A binder at this site has to meet two chemical demands at once: an exposed strand offers backbone groups for hydrogen bonding, while the neighbouring helices and loops present aromatic and aliphatic side chains among charged ones. The target is a bacterial helix-turn-helix protein from Caudoviricetes, and the binder is a 73-residue minibinder. All structures and binding effects described here are computed predictions, not laboratory measurements.

Target sequence: MDAKDLIKVINNTFDCNIKSTSRKRELVENRIIYAKIMHNTNIFTLSKIASYIDKDHATIIHYLKQHDNFFKYDDFYKTKYKKIQSLINDYKANYLKELNKCEFKVLRYETE

Starting binder: NKTYELEITATPKNGKSQTIRVLFSKRIADILDKISPEKAEEIIKLLFYRKAIGEEDEPDPESNLKFLEKLLQ

Computed backbone of the complex, before any changes:
Amino acid sequence: MDAKDLIKVINNTFDCNIKSTSRKRELVENRIIYAKIMHNTNIFTLSKIASYIDKDHATIIHYLKQHDNFFKYDDFYKTKYKKIQSLINDYKANYLKELNKCEFKVLRYETE
Amino acid sequence: NKTYELEITATPKNGKSQTIRVLFSKRIADILDKISPEKAEEIIKLLFYRKAIGEEDEPDPESNLKFLEKLLQ
């Protein structure tokens, strides 16, 4: 579930292209879902999150604020968000399950 | 001053091995030596997951150190 994989999951699930320039409400909602899930990882800066969908960091700030409002008051948005979050949770669980099957080798190097 | 890296390789039964490198300080080494094996395993798995979801194919050892430091606070 890197940024490109998340974009593909959202685009396939909702039959859309979140990188497009359309301002349709449904597509804006899908971009907000993307931004919130990426932000929740704590790995990516707002600027980095914005860059994957051709936006700026100020747009991502706005999207995160809109997420809080839509999630609280819009049942349809909430359902869309939960669907994507569930797919991401399944990906994480499967990845960790496959790691449990791996052999691990640890080497220690001294550097100067 | 000495520094060192941990190179951790996960090898599945089928498929390609994946490797992470973590730049390592004495302070971090001492902390990791004191935590339970279950906690240490969890941290290692999170580093691999971070690699899997990150933009870069091989996050550098310092970046992995900063992530690990955040987890241990």

The binder's first strand pairs with target residues Glu103 to Thr111, and its second helix lies against the adjoining surface. Each mutant is made from the working design, the best so far, and compared with it.

The first mutant changes Ala10 to Thr and Pro12 to Ser. Ala10, in the pairing strand, rests against target Cys102 and Phe104, and Pro12, in the following loop, also meets Cys102. Predicted binding is greatly reduced. The mutant cannot be placed reliably on the target. A branched threonine may crowd the site, or serine may loosen the loop, but their effects cannot be separated.

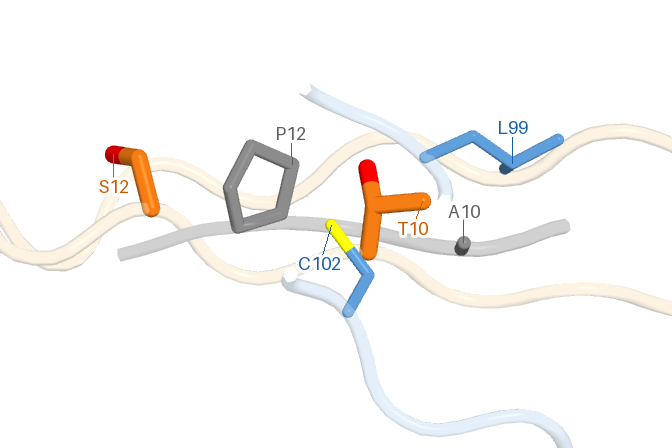
Ala10 to Thr and Pro12 to Ser, with the old binder overlaid on the new pose, old side chains in gray, new ones in orange and target Leu99 and Cys102 in blue. Each close-up shows one of several predicted models, with close polar atoms joined by dashes; some don't hold up in repeat predictions, and the text doesn't count them.

Glu55 to Gly removes a loop side chain that lies against target Tyr52 and hydrogen bonds to it. Predicted affinity is much higher, and this becomes the working design. Gly55 only grazes target Asp2, but binder Glu56 gains a salt bridge to target Lys4, binder Ile53 shifts from target Met1 to Phe44, and binder Phe24 replaces Tyr4 against target Arg108. Glycine's backbone freedom probably lets its neighbours settle more favorably.

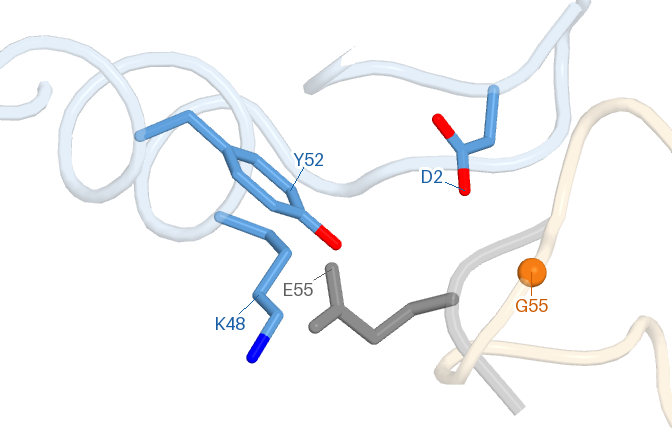
Glu55 to Gly beside target Asp2, Lys48 and Tyr52.

In the middle of the pairing strand, Glu7 to Pro alters a residue that shares backbone hydrogen bonding with target Leu107 and leans on Tyr109. The modelled interface deteriorates sharply. Proline touches both residues and keeps a backbone bond to Leu107, so the contacts show little damage. Its missing amide hydrogen and constrained backbone, both poorly suited to a sheet, are the likely cause.

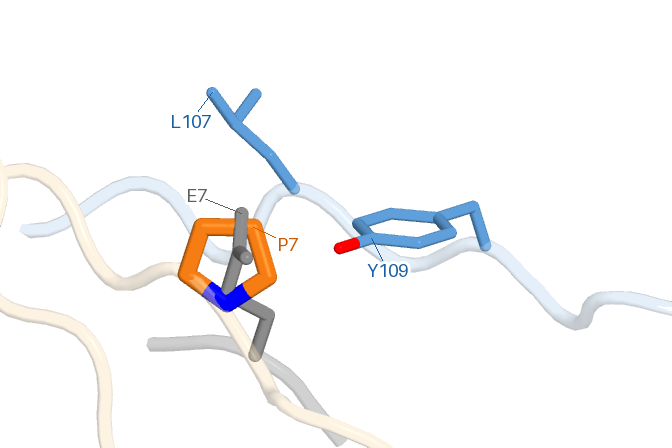
Glu7 to Pro opposite target Leu107 and Tyr109.

Tyr49 to Arg replaces a ring on the second helix that nestles among target Tyr91, Lys92 and Tyr95. Predicted affinity is far lower, and no dependable bound arrangement emerges. A flexible, charged chain presumably cannot replace the broad aromatic surface, and it may also be repelled by Lys92.

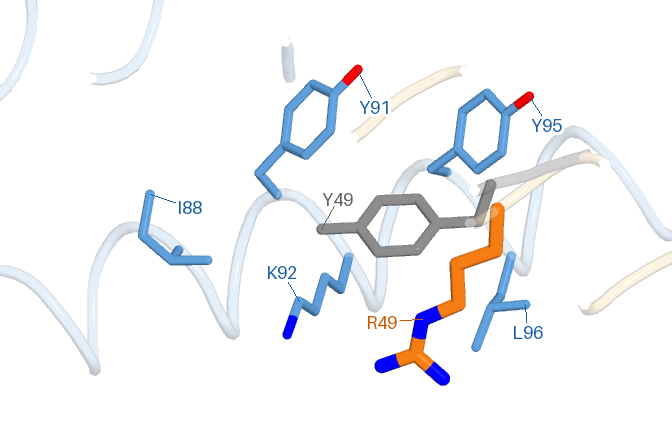
Tyr49 to Arg with target Ile88, Tyr91, Lys92, Tyr95 and Leu96.

Ile8 to Val comes together with Lys45 to Arg. Ile8, on the strand, contacts target Val106, while Lys45, on the helix, lies across target Leu99 and Phe104 and hydrogen bonds to Asn100. Predicted binding is reduced. Val8 still meets Val106, and Arg45 keeps Leu99 and Asn100 but leaves Phe104. Thinner hydrophobic packing at either position could be responsible.

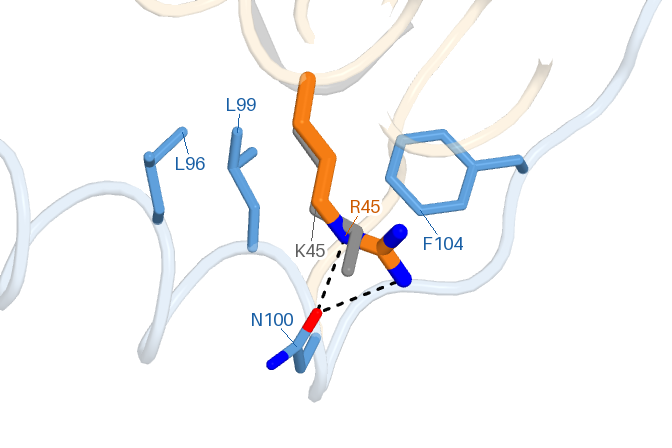
Lys45 to Arg near target Leu96, Leu99, Asn100 and Phe104.

Another mutant combines Tyr4 to Lys with Gly54 to Tyr. The strand's Tyr4 rests on target Glu110, and Gly54, ending the second helix, just brushes target Ile43 and Phe44. The modelled interface deteriorates badly. Lys4 still meets Glu110 and Tyr54 reaches Ile43, but binder Asp57 loses its packing against target Phe44 and Lys48, and binder Pro59 leaves Ile43. Bulk at position 54 may displace this loop, though losing the Tyr4 ring could also count.

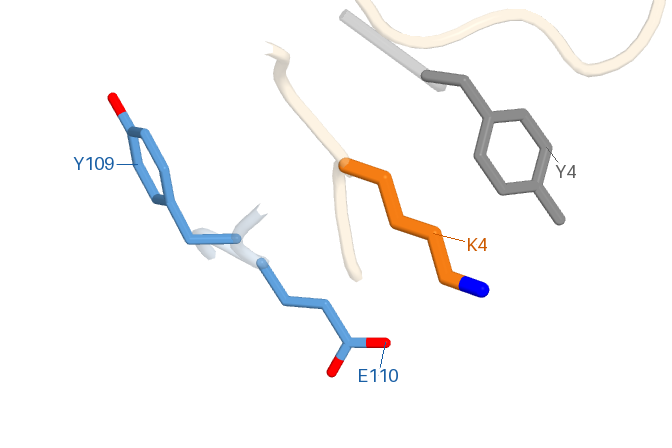
Tyr4 to Lys beside target Tyr109 and Glu110.

Lys2 to Arg is paired with Gly54 to Met. Lys2, just before the strand, forms a salt bridge with target Glu110, and Gly54 has its faint contact with target Ile43 and Phe44. Predicted affinity is lower. Arg2 preserves the salt bridge, whereas Met54 settles on Ile43 and the same Asp57 and Pro59 packing disappears from the binder loop. The repeat suggests that large side chains at 54 compete with the loop, although neither is tested alone.

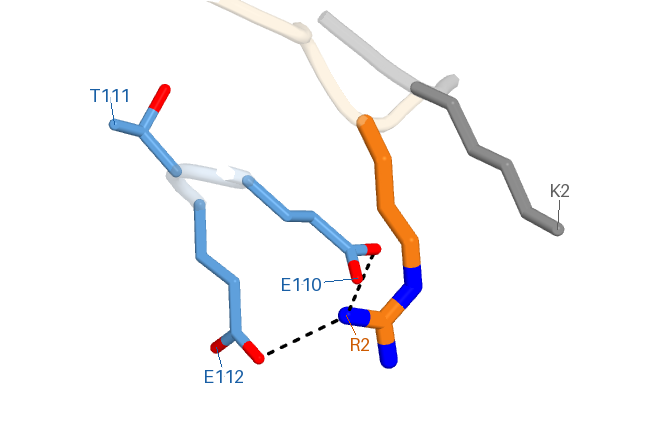
Lys2 to Arg near target Glu110, Thr111 and Glu112, with the old binder overlaid on the new pose.

Glu41 to Ile puts a hydrophobic residue where the helix's glutamate lies against target Phe104. Predicted binding is essentially unchanged, and the working design keeps glutamate. Ile41 hardly reaches the ring, so its extra hydrophobic surface probably goes unused.

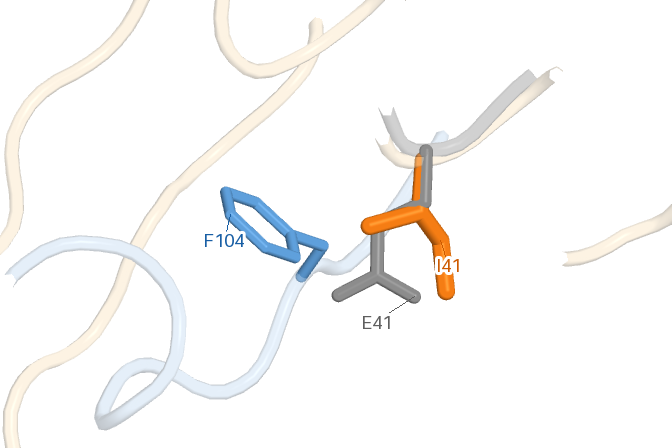
Glu41 to Ile next to target Phe104.

Glu41 to Asn and Ile44 to Ala shorten two helix residues that both contact target Phe104. Predicted affinity is much lower. Both replacements only skim the ring, and a new contact between binder Tyr49 and target Leu96 does not compensate. Uncovering Phe104 is the likely cost. Since position 41 has already tolerated a weaker contact, suspicion falls on Ala44, without being confirmed.

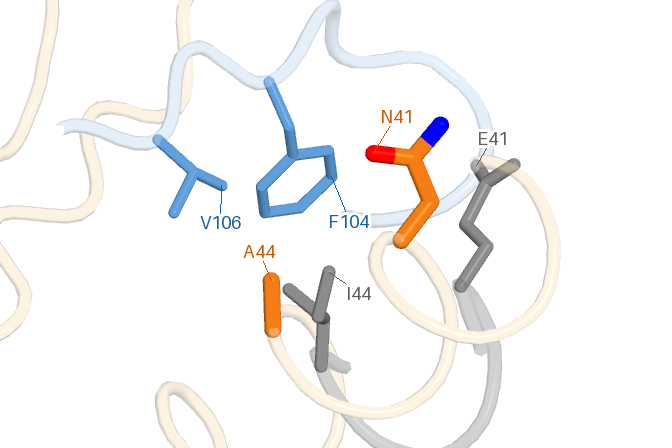
Ile44 to Ala and Glu41 to Asn with target Phe104 and Val106.

Ala52 to Val enlarges a helix residue that sits against target Tyr95. The modelled interface is about as good as before, and alanine stays. Valine adds contact with target Tyr91, but any benefit may be offset by its poorer fit to a helical backbone.

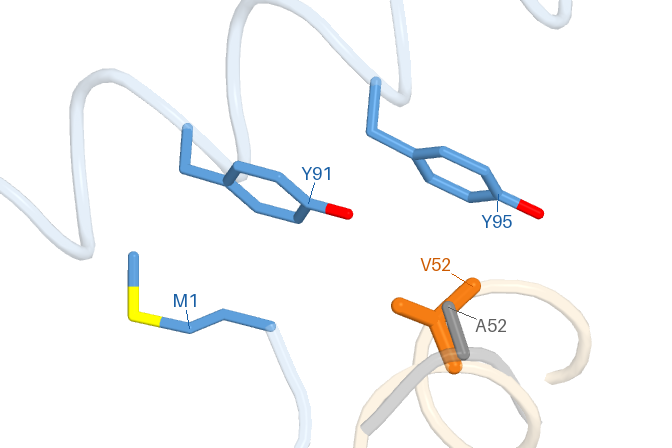
Ala52 to Val near target Met1, Tyr91 and Tyr95.

Pro12 to Asn changes the loop residue covering target Cys102. Predicted binding is reduced. Asn12 makes only glancing contact, and binder Ala10 also comes away from the cysteine. The proline ring may help seat this end of the strand in a way that polar asparagine does not.

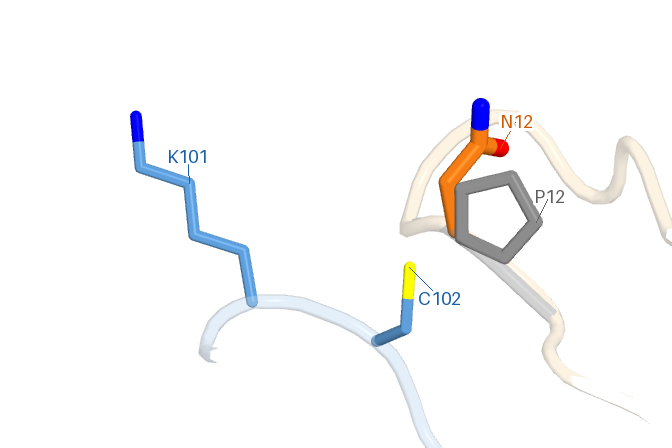
Pro12 to Asn beside target Lys101 and Cys102.

Lys2 to Leu removes the charge that pairs with target Glu110. The modelled interface deteriorates. Leu2 merely brushes target Thr111, and binder Phe24 parts from target Arg108. The missing salt bridge is the simplest explanation.

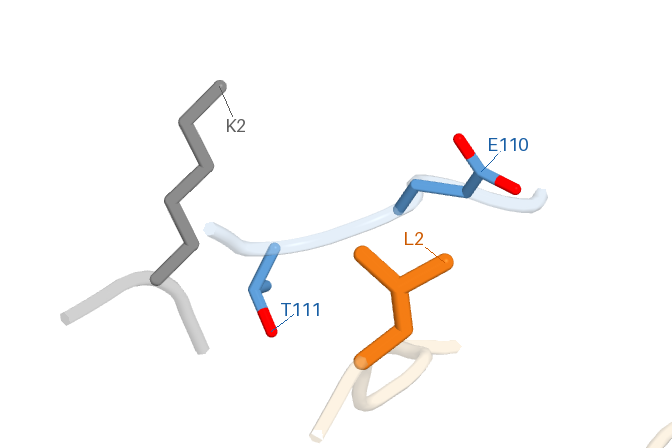
Lys2 to Leu near target Glu110 and Thr111, with the old binder superimposed on the new pose.

Pro12 to Ala and Glu41 to Lys alter contacts with target Cys102 and Phe104, respectively. Predicted affinity holds roughly level, and the pair is not adopted. Ala12 scarcely meets Cys102 and binder Ala10 again loses it, while Lys41 lies on Phe104 and hydrogen bonds to the backbone of target Asn100. A loss and a gain may cancel, or both mutations may be nearly neutral.

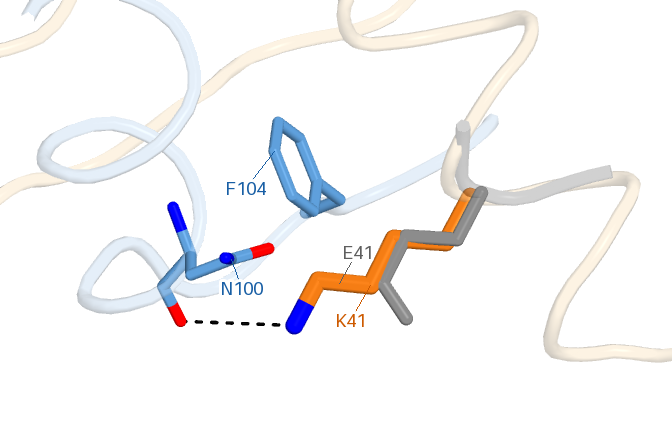
Glu41 to Lys with target Asn100 and Phe104.

Glu41 to Lys next appears with Ile53 to Gln. Glu41 touches target Phe104, and Ile53, late in the helix, presses against target Thr41, Ile43 and Phe44. Predicted binding is improved, and both mutations enter the working design. Lys41 keeps the Phe104 contact, while Gln53 lightly touches isoleucine's former partners and target Met1, Asp2 and Ala3. Glutamine may suit this partly polar edge, and lysine may suit the aromatic ring, but neither can be credited alone.

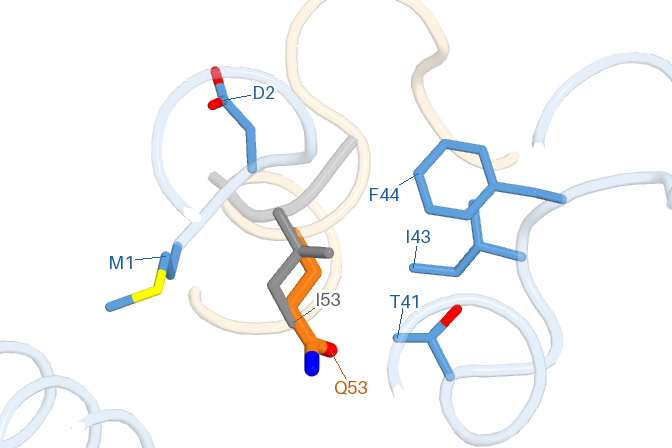
Ile53 to Gln among target Met1, Asp2, Thr41, Ile43 and Phe44.

Thr9 to Trp places a large ring on a strand residue whose backbone pairs with target Lys105. Predicted binding is about the same, so threonine remains. Trp9 keeps the backbone bond and adds no packing, which suggests that this position contributes mainly through its main chain.

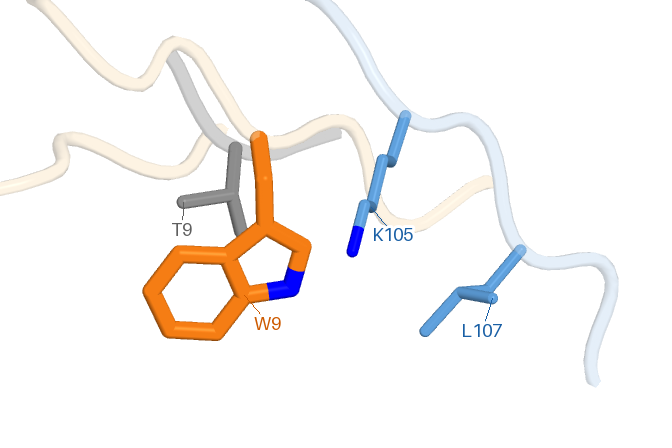
Thr9 to Trp opposite target Lys105 and Leu107.

Lys2 to Glu reverses the charge facing target Glu110, while Gln53 to Ile restores isoleucine where glutamine skirts the target's N-terminus and the patch around Ile43. Predicted affinity is lower. Glu2 now sits near a like charge. Ile53 regains its earlier packing, but binder Lys45, Leu46 and Arg50 lose contacts with target Phe104, Leu96 and Thr41, respectively. Repulsion would fit the leucine result at position 2, though either mutation may contribute.

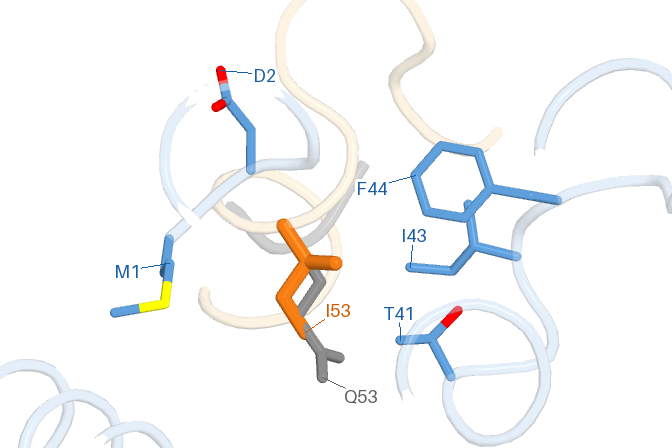
Gln53 to Ile among target Met1, Asp2, Thr41, Ile43 and Phe44.

Ala52 to Lys brings a long, positive side chain to the helix position beside target Tyr95. The modelled interface neither improves nor deteriorates appreciably, and the mutation is not kept. Lys52 maintains the Tyr95 contact, plausibly through its hydrocarbon stem, with the charge left in solvent.

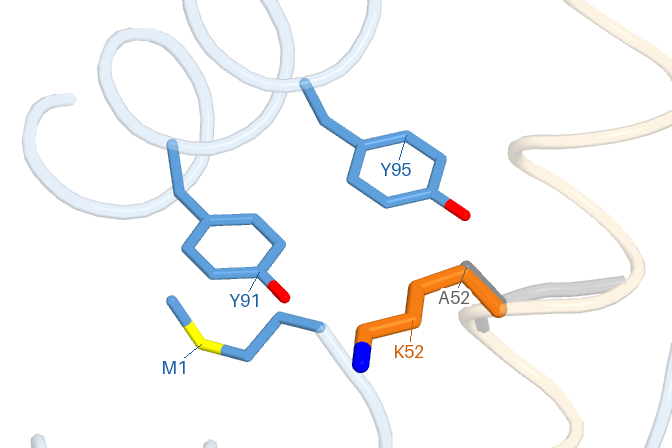
Ala52 to Lys near target Met1, Tyr91 and Tyr95.

Ala52 to Asp puts a negative charge at the same contact with target Tyr95. Predicted binding is effectively unchanged, and the working design stands. Asp52 lies against target Tyr91 and Tyr95 and hydrogen bonds to Tyr91 and the backbone of target Met1. These bonds may only repay the cost of stripping water from the carboxylate.

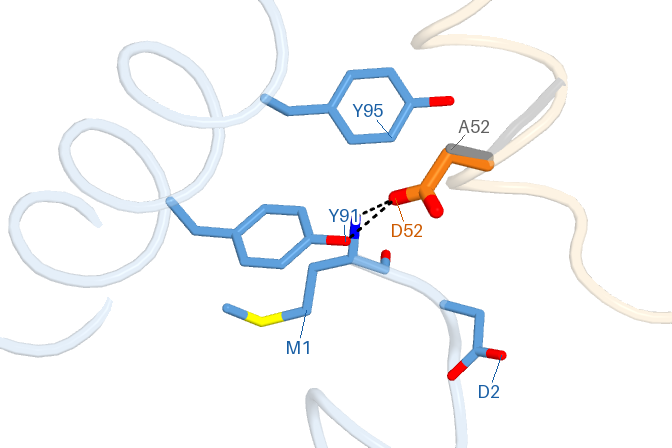
Ala52 to Asp with target Met1, Asp2, Tyr91 and Tyr95.

The best design overall carries Glu41 to Lys, Ile53 to Gln and Glu55 to Gly. Its predicted affinity is much higher than that of the starting binder, and its interface is modelled with confidence.

Final binder: NKTYELEITATPKNGKSQTIRVLFSKRIADILDKISPEKAKEIIKLLFYRKAQGGEDEPDPESNLKFLEKLLQ

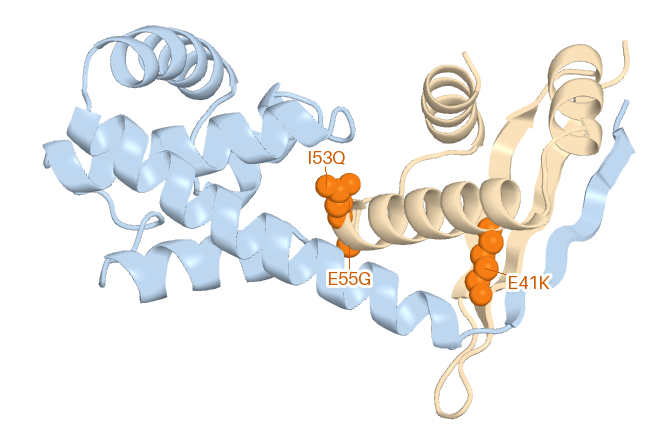
The whole final complex, with the target in pale blue, the binder in pale orange and side chains that differ from the start as orange spheres.

For this target, the predictions favor a regular binder strand whose residues 3, 5, 7, 9 and 11 pair with the target backbone from Thr111 to Glu103, with proline kept out of its middle. At one end they favor a positive residue such as Lys2 facing target Glu110, over a hydrophobic or acidic one. At the other they favor compact, nonpolar Ala10 and Pro12 around target Cys102, over the polar replacements tried.

On the second helix, the preferred arrangement has aromatic Tyr49 against target Tyr91, Lys92 and Tyr95, and binder Ile44, Phe48 and the stem of Lys45 covering the target's Leu99 and Phe104 patch. Arginine at 49 and trimming the side chains around Phe104 are best avoided. Binder positions 9 and 52 accept quite different side chains without predicted gain, and position 41 also allows some variation.

Where that helix ends, the models favor glycine at 55, the only single mutation that improves predicted binding, and probably no bulk at 54. Gln53 is favored in combination with Lys41. This arrangement appears to leave the following loop free to bring binder Glu56 and Asp57 to target Lys4 and Lys48, and binder Pro59 onto target Ile43.